Engineer: The starting design is a 90-residue minibinder against a CAP domain-containing protein from Xanthocytophaga, possibly a single domain of it.

The target sequence is: MFVANKMCIYSYLISGFVLTSFFMVGCQKEEKDVEDMRSMLTLVNTIRTAGCQCGSDWIPPAQELTWNDTLSIAADNHATDMSKREYFDHISPEGTSPIQRAQQVGYSGLYIGENIARGYSSMQRVIDDWKASESHCKTMMDTLYTEMGAGRSETYWVQEFGSR

The binder starts as: MSKEEVKERIEFAIFLIERALKAAKELGEEEKVKDLKERFKELKKKAEKASEKEELEEIFEELVKVLNELRYFFFKNYGQFTPEGFSKNQ

This is the structural model for those sequences.
């Protein structure tokens, strides 16, 4: 039996002004929308614009980041590699760093930061715990970053931050 | 890149390297990055004297190598997280 979430009609069309009659609920996406990696940007920017207590240091509000697809590819590649080969480190078994991985997929920025996490099935939970960890909180709050991407494979999560 | 853009990239690379070296000192890791600090000092002197675009580009490439090695050191030794707690290098 299909529930309403499978009967949703997405009518976002510039030319589709006619379908307002299906507007009662709108398309309700499943929990997958919460785990859409672009949602990670929204959560990080909420923290950045509010300012954050990172351990013993209050970090004042920072500029919002923009999404970068190249950094997201690097993040996804690393999350996948860690889950597939069952390791957990910024440095791959071959010795590649976050900077090298970003460069390998075409990122041109000089300053790269990375947060990694393992053992989480919820984006909100991984964000909350990164926020509660001094070093990861400071990475998310670093004012030099202008953009980010994110990736996930199984319970492995990666944020890549960059500045061009 | 224009000559002006190369100079701006050099200035940013220098800023990042100095920030990383300061962090290494504050963490008590200065000896482990000593060779990188010496390479940086020489490149900074060259950048102050250089005026040709091609020379500046070469200096920039070398500064990026120093920055990448410093950042590798920090990624290798700091900053992992699991639900069981914070873990540095494994």

How does it sit?

Analyst: Every structure and binding outcome here is a computational estimate, and none has been measured. The binder's first and third helices meet a target strand carrying L110 and Y111, with binder F12, L16, F60 and L67 gathered around L110. Further along the third helix, R71 and F75 reach target I99 and its neighbors. The binder's tail loop extends toward target F88, Y120 and H136.

Engineer: The first step is F12R. In the binder's first helix, F12 rests against target L110.

Analyst: The variant is much less likely to bind, by the model, so the starting design remains the incumbent, the best so far. No reliable pose emerges. A charged arginine is probably a poor substitute for a ring covering a nonpolar leucine.

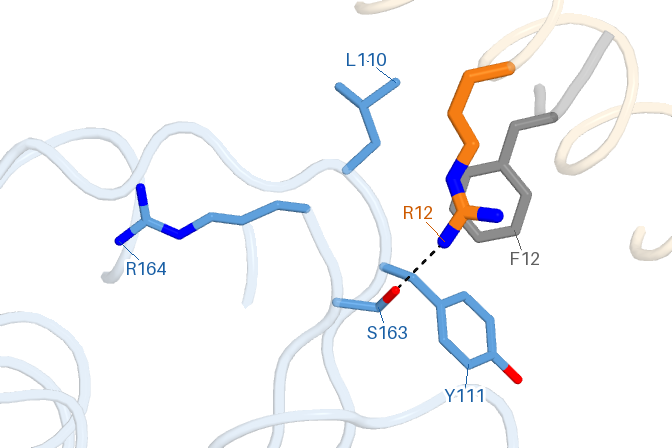
F12R is shown near target L110, Y111, S163 and R164, with the old side chain gray, the new one orange and target residues blue. The close-ups each come from a single predicted structure, whose polar contacts are dashed; the description keeps to bonds found in a majority of the models.

Engineer: What about F75K? That third-helix ring touches target H90, P98, I99, G113 and E114.

Analyst: The predicted effect is strongly negative, and F75 stays. The model cannot place this variant with confidence. Lysine might seem a partner for E114, but a thin, charged chain presumably cannot replace the ring's broad packing.

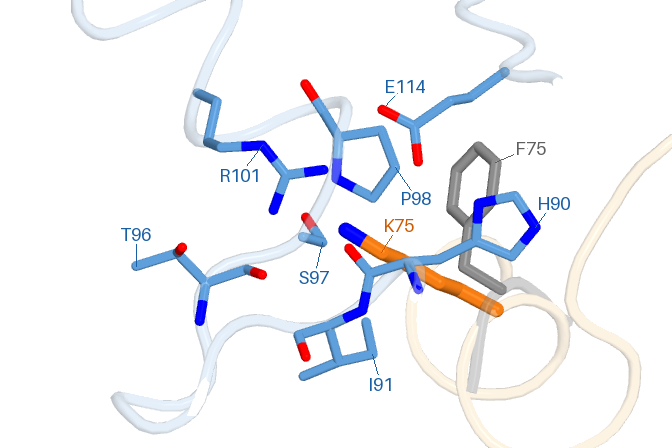
F75K is laid onto the earlier pose beside target H90, I91, P98 and E114.

Engineer: Q80G removes a side chain in the binder's tail that leans on target F88.

Analyst: It is predicted to bind more tightly and becomes the incumbent. The pose shifts, and G80 has no lasting contact with the target. New contacts at this position cannot explain the gain, though glycine's backbone freedom may let the tail settle more comfortably.

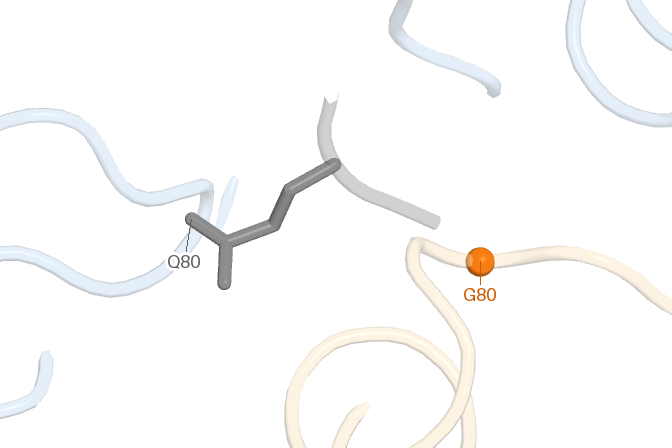
Q80G is shown with the old binder laid onto the new pose and no target residue close enough to draw.

Engineer: On that background, F60Y adds a hydroxyl to a third-helix ring that lies against target L110.

Analyst: Predicted binding is about the same, so the incumbent keeps F60. In a shifted pose, Y60 only grazes L110, while binder V64 moves against it and binder F81 forms backbone hydrogen bonds with target I116 and R118. The gains and the loss may cancel.

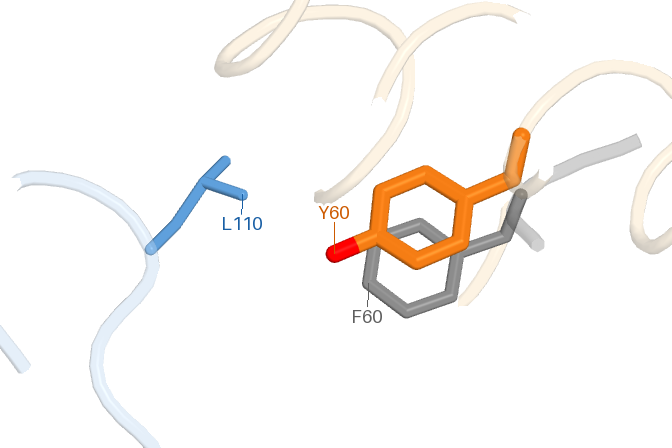
F60Y is shown next to target L110.

Engineer: F86Y is the same substitution in the tail, where the incumbent's F86 has no steady contact.

Analyst: This one underperforms badly in silico and is dropped. It yields no dependable pose, and the contacts do not explain why a hydroxyl costs so much here.

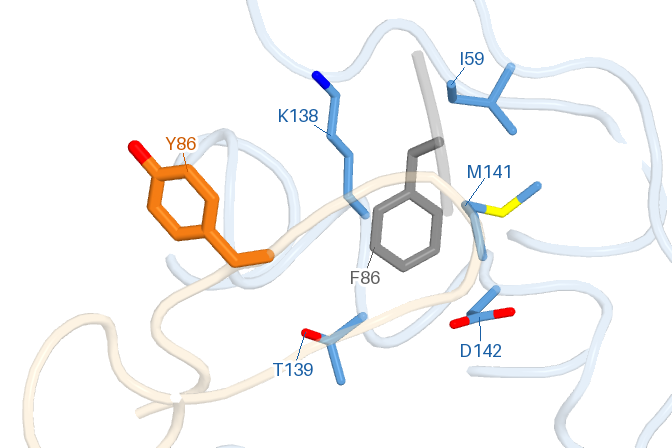
F86Y is laid onto the earlier pose near target K138, T139, M141 and D142.

Engineer: Next is R19W, in the first helix. The arginine hydrogen-bonds to target Y111, forms a salt bridge with D142 and touches L144.

Analyst: It is predicted to bind far more weakly and is set aside. The binder adopts a different pose, where W19 hydrogen-bonds to target E134 and lies against E134, S135 and K138. Tryptophan cannot form the salt bridge, which may have helped hold the earlier arrangement.

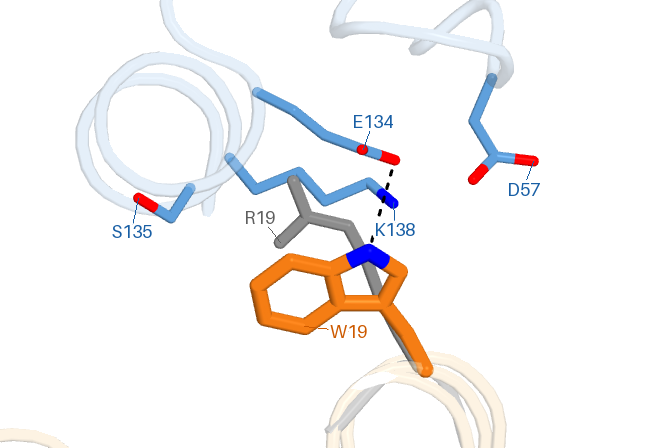
R19W is shown near target D57, E134, S135 and K138, with the old binder laid onto the new pose.

Engineer: And R19K, which keeps a positive charge where arginine meets target Y111, D142 and L144?

Analyst: That is also predicted to destabilize the complex severely, so R19 stays. K19 finds no stable partner and the pose shifts. Binder F75 gains contact with target G113, but F15 leaves target L144, and both R71 and F75 leave target I99. Charge alone seems insufficient, and both replacements suggest a need for arginine's reach and hydrogen-bonding geometry in this pose.

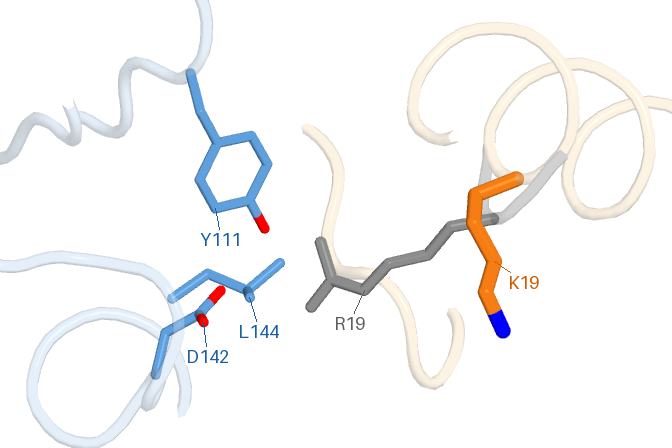
R19K is shown with target Y111, D142 and L144.

Engineer: G79A adds a methyl group near the start of the tail, where glycine just brushes target H90 and E114.

Analyst: The predicted effect is negative, and G79 is retained. The pose shifts, leaving A79 in faint contact with target H90 and H136. Such light contacts explain little, but alanine may restrict a bend that glycine allows.

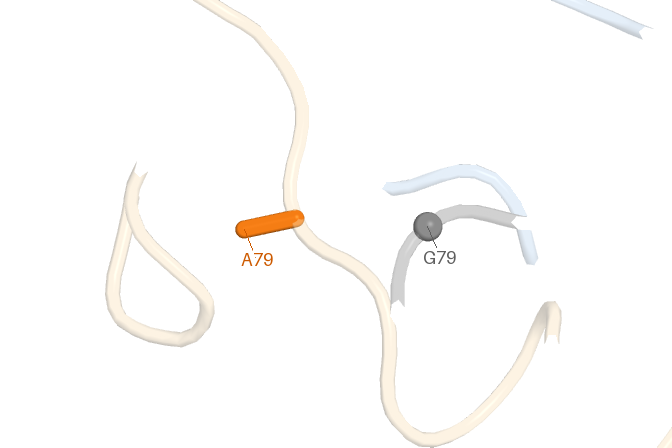
G79A is shown with the old binder laid onto the new pose and no target residue within drawing range.

Engineer: What happens with L67W? This third-helix leucine nestles against target L110.

Analyst: By the model, binding becomes far less likely, and the mutation is discarded. No convincing pose forms. Tryptophan is hydrophobic too, so its bulk is the likely problem in the cluster around L110.

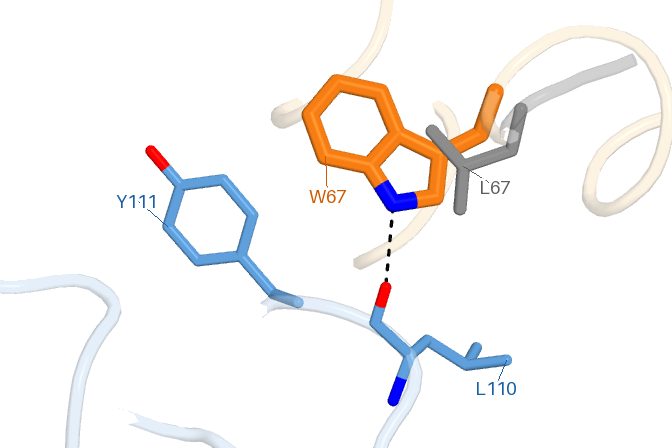
L67W is shown beside target L110 and Y111.

Engineer: L16W makes that exchange in the first helix, where leucine contacts target L110 and Y111.

Analyst: It falls far short of the incumbent in silico, so L16 remains. The placement is again uncertain. I infer that the large ring does not fit the space leucine fills against this strand.

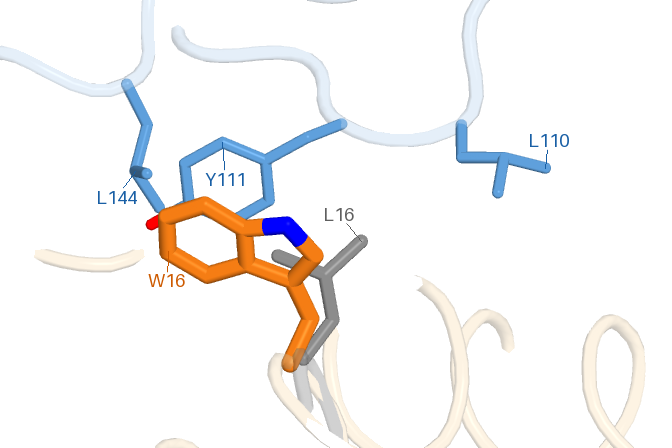
L16W is laid onto the earlier pose near target L110, Y111 and L144.

Engineer: Q90V changes the binder's last residue, which has no persistent contact with the target.

Analyst: The predicted effect is large and negative, and Q90 is kept. The model settles on no trustworthy pose. With no steady contact to lose, the interface offers no explanation.

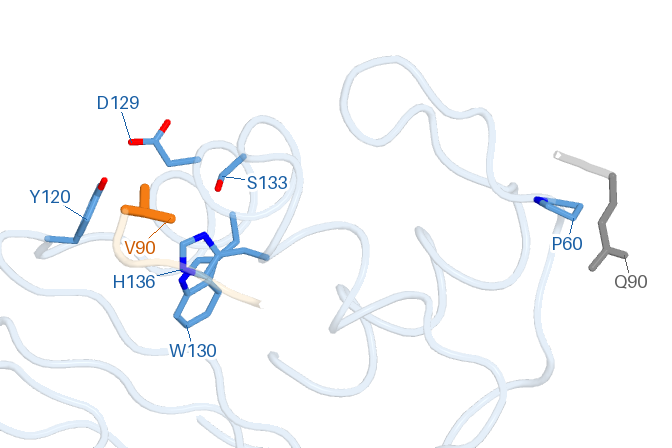
Q90V is laid onto the earlier pose near target Y120, D129, W130 and H136.

Engineer: Then comes N68Y, in the third helix. The incumbent's asparagine only skims target I99 and Q103.

Analyst: Predicted binding is much weaker, so the incumbent stands. There is no reliable pose to inspect. A small polar residue may suit the space beside this target helix better than a bulky ring.

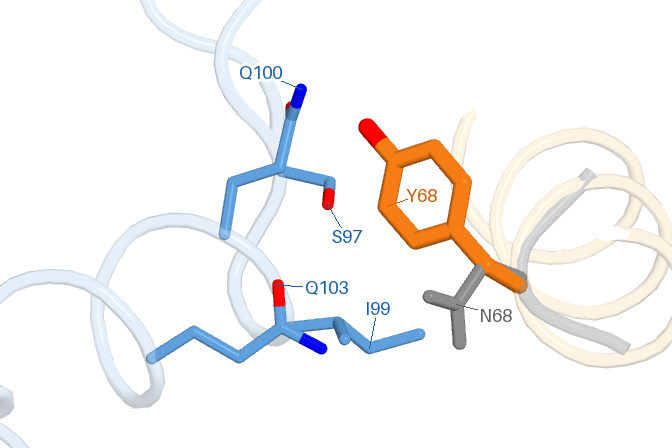
N68Y is laid onto the earlier pose by target S97, I99, Q100 and Q103.

Engineer: R71Y lies a helical turn further on. The arginine contacts target I99 and Y111 and hydrogen-bonds to the backbone of I112.

Analyst: It outperforms the incumbent by a wide margin in silico and takes its place, carrying Q80G+R71Y. Y71 packs against target I99 and I112 and hydrogen-bonds to the backbones of both L110 and I112. Tyrosine probably suits this spot because its ring covers nonpolar side chains while its hydroxyl can engage the strand's backbone.

The pose shifts as well. Binder F12 gains contact with target Y111, N68 hydrogen-bonds to target Q103, and Y72 reaches target G95. Binder F15 loses target L144, and F75 loses target I99.

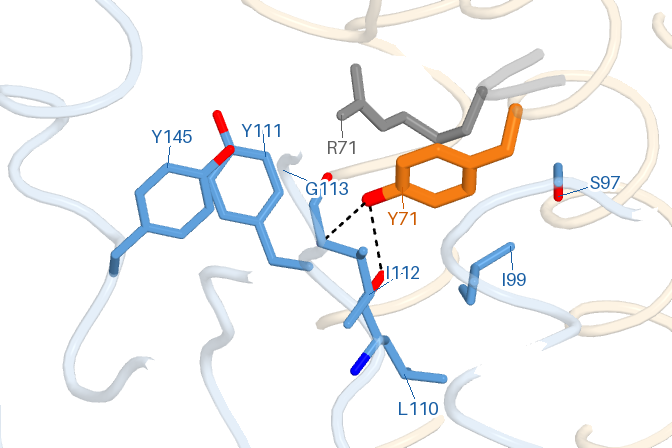
R71Y is shown among target I99, L110, Y111 and I112.

Engineer: With that in place, L67Q puts a polar side chain where the binder's leucine meets target L110.

Analyst: It is predicted to destabilize the complex, and L67 stays. Q67 hydrogen-bonds to the backbone of L110, but binder Y71 loses its own bond there, and binder N89 loses contact with target H136. Glutamine may compete with the tyrosine while giving up nonpolar packing. Together with L67W, this suggests the position needs both moderate size and hydrophobicity.

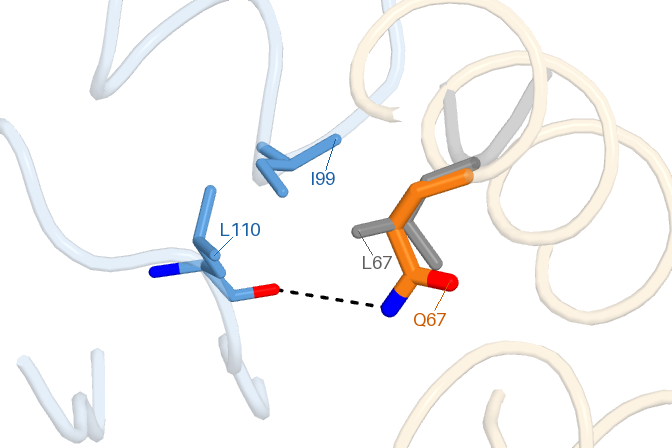
L67Q is shown with target I99 and L110.

Engineer: S87G removes a tail serine that lightly touches target S135.

Analyst: The prediction is essentially unchanged, and the incumbent keeps S87. G87 makes no regular contact, so the serine's light touch seems to contribute little.

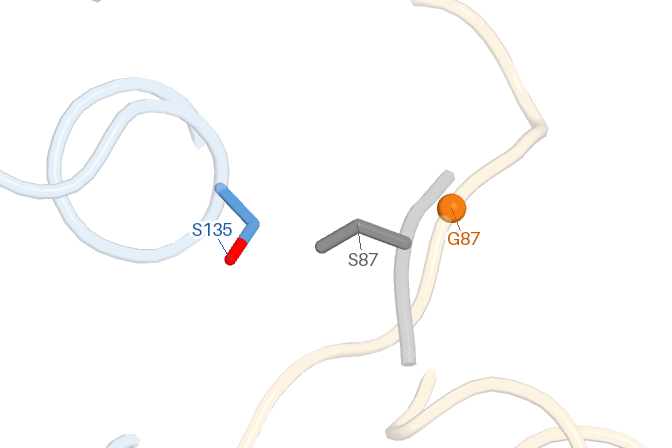
S87G is shown near target S135.

Engineer: What about N89R? This tail asparagine hydrogen-bonds to target S135 and rests on H136.

Analyst: The variant is more likely to bind, by the model, and becomes the incumbent. R89 has no steady target contact, while binder N68 gains contact with target Q100. The effect may be indirect, since the arginine's own contacts do not account for it.

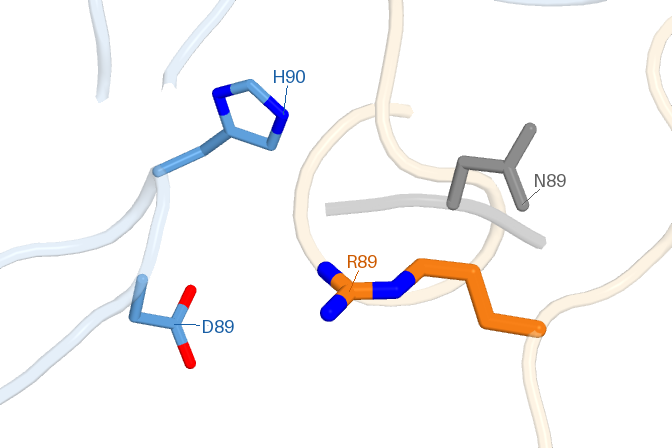
N89R is shown near target D89 and H90, with the old binder laid onto the new pose.

Engineer: Which design comes out best overall?

Analyst: Q80G+R71Y+N89R, which is predicted to bind far more tightly than the start and has a confidently modelled interface.

Its sequence is: MSKEEVKERIEFAIFLIERALKAAKELGEEEKVKDLKERFKELKKKAEKASEKEELEEIFEELVKVLNELYYFFFKNYGGFTPEGFSKRQ

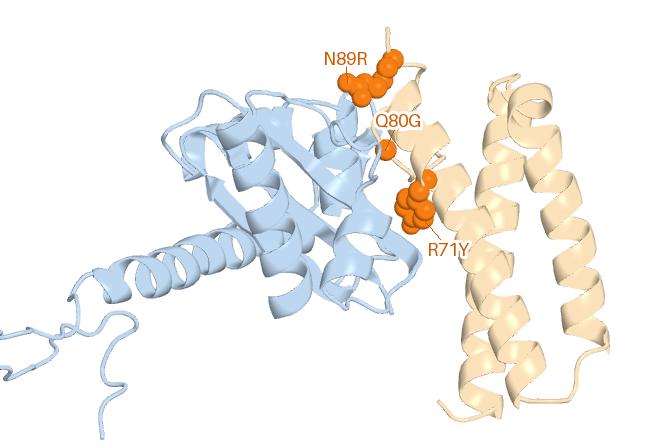
The final complex has the target in pale blue, the binder in pale orange and the side chains that differ from the start as orange spheres.

Engineer: So what does this target want from a binder?

Analyst: The predictions favor a close-fitting nonpolar cluster around target L110 and Y111: phenylalanine at binder position 12, leucines at 16 and 67, and either phenylalanine or tyrosine at 60. They favor tyrosine at 71, combining packing on target I99 and I112 with backbone hydrogen bonds. Beside it, small polar N68 meets target Q100 and Q103, and the F75 ring covers target H90, P98 and E114. Arginine is preferred at 19 in the earlier pose, although it is not among the final contacts.

They disfavor charge at 12 or 75, bulky rings at 16, 67 or 68, and glutamine at 67. In the tail, they favor glycines at 79 and 80 and arginine at 89, and disfavor F86Y and Q90V. Those tail preferences are poorly explained by contacts, so they are the least safe to transfer to another binder.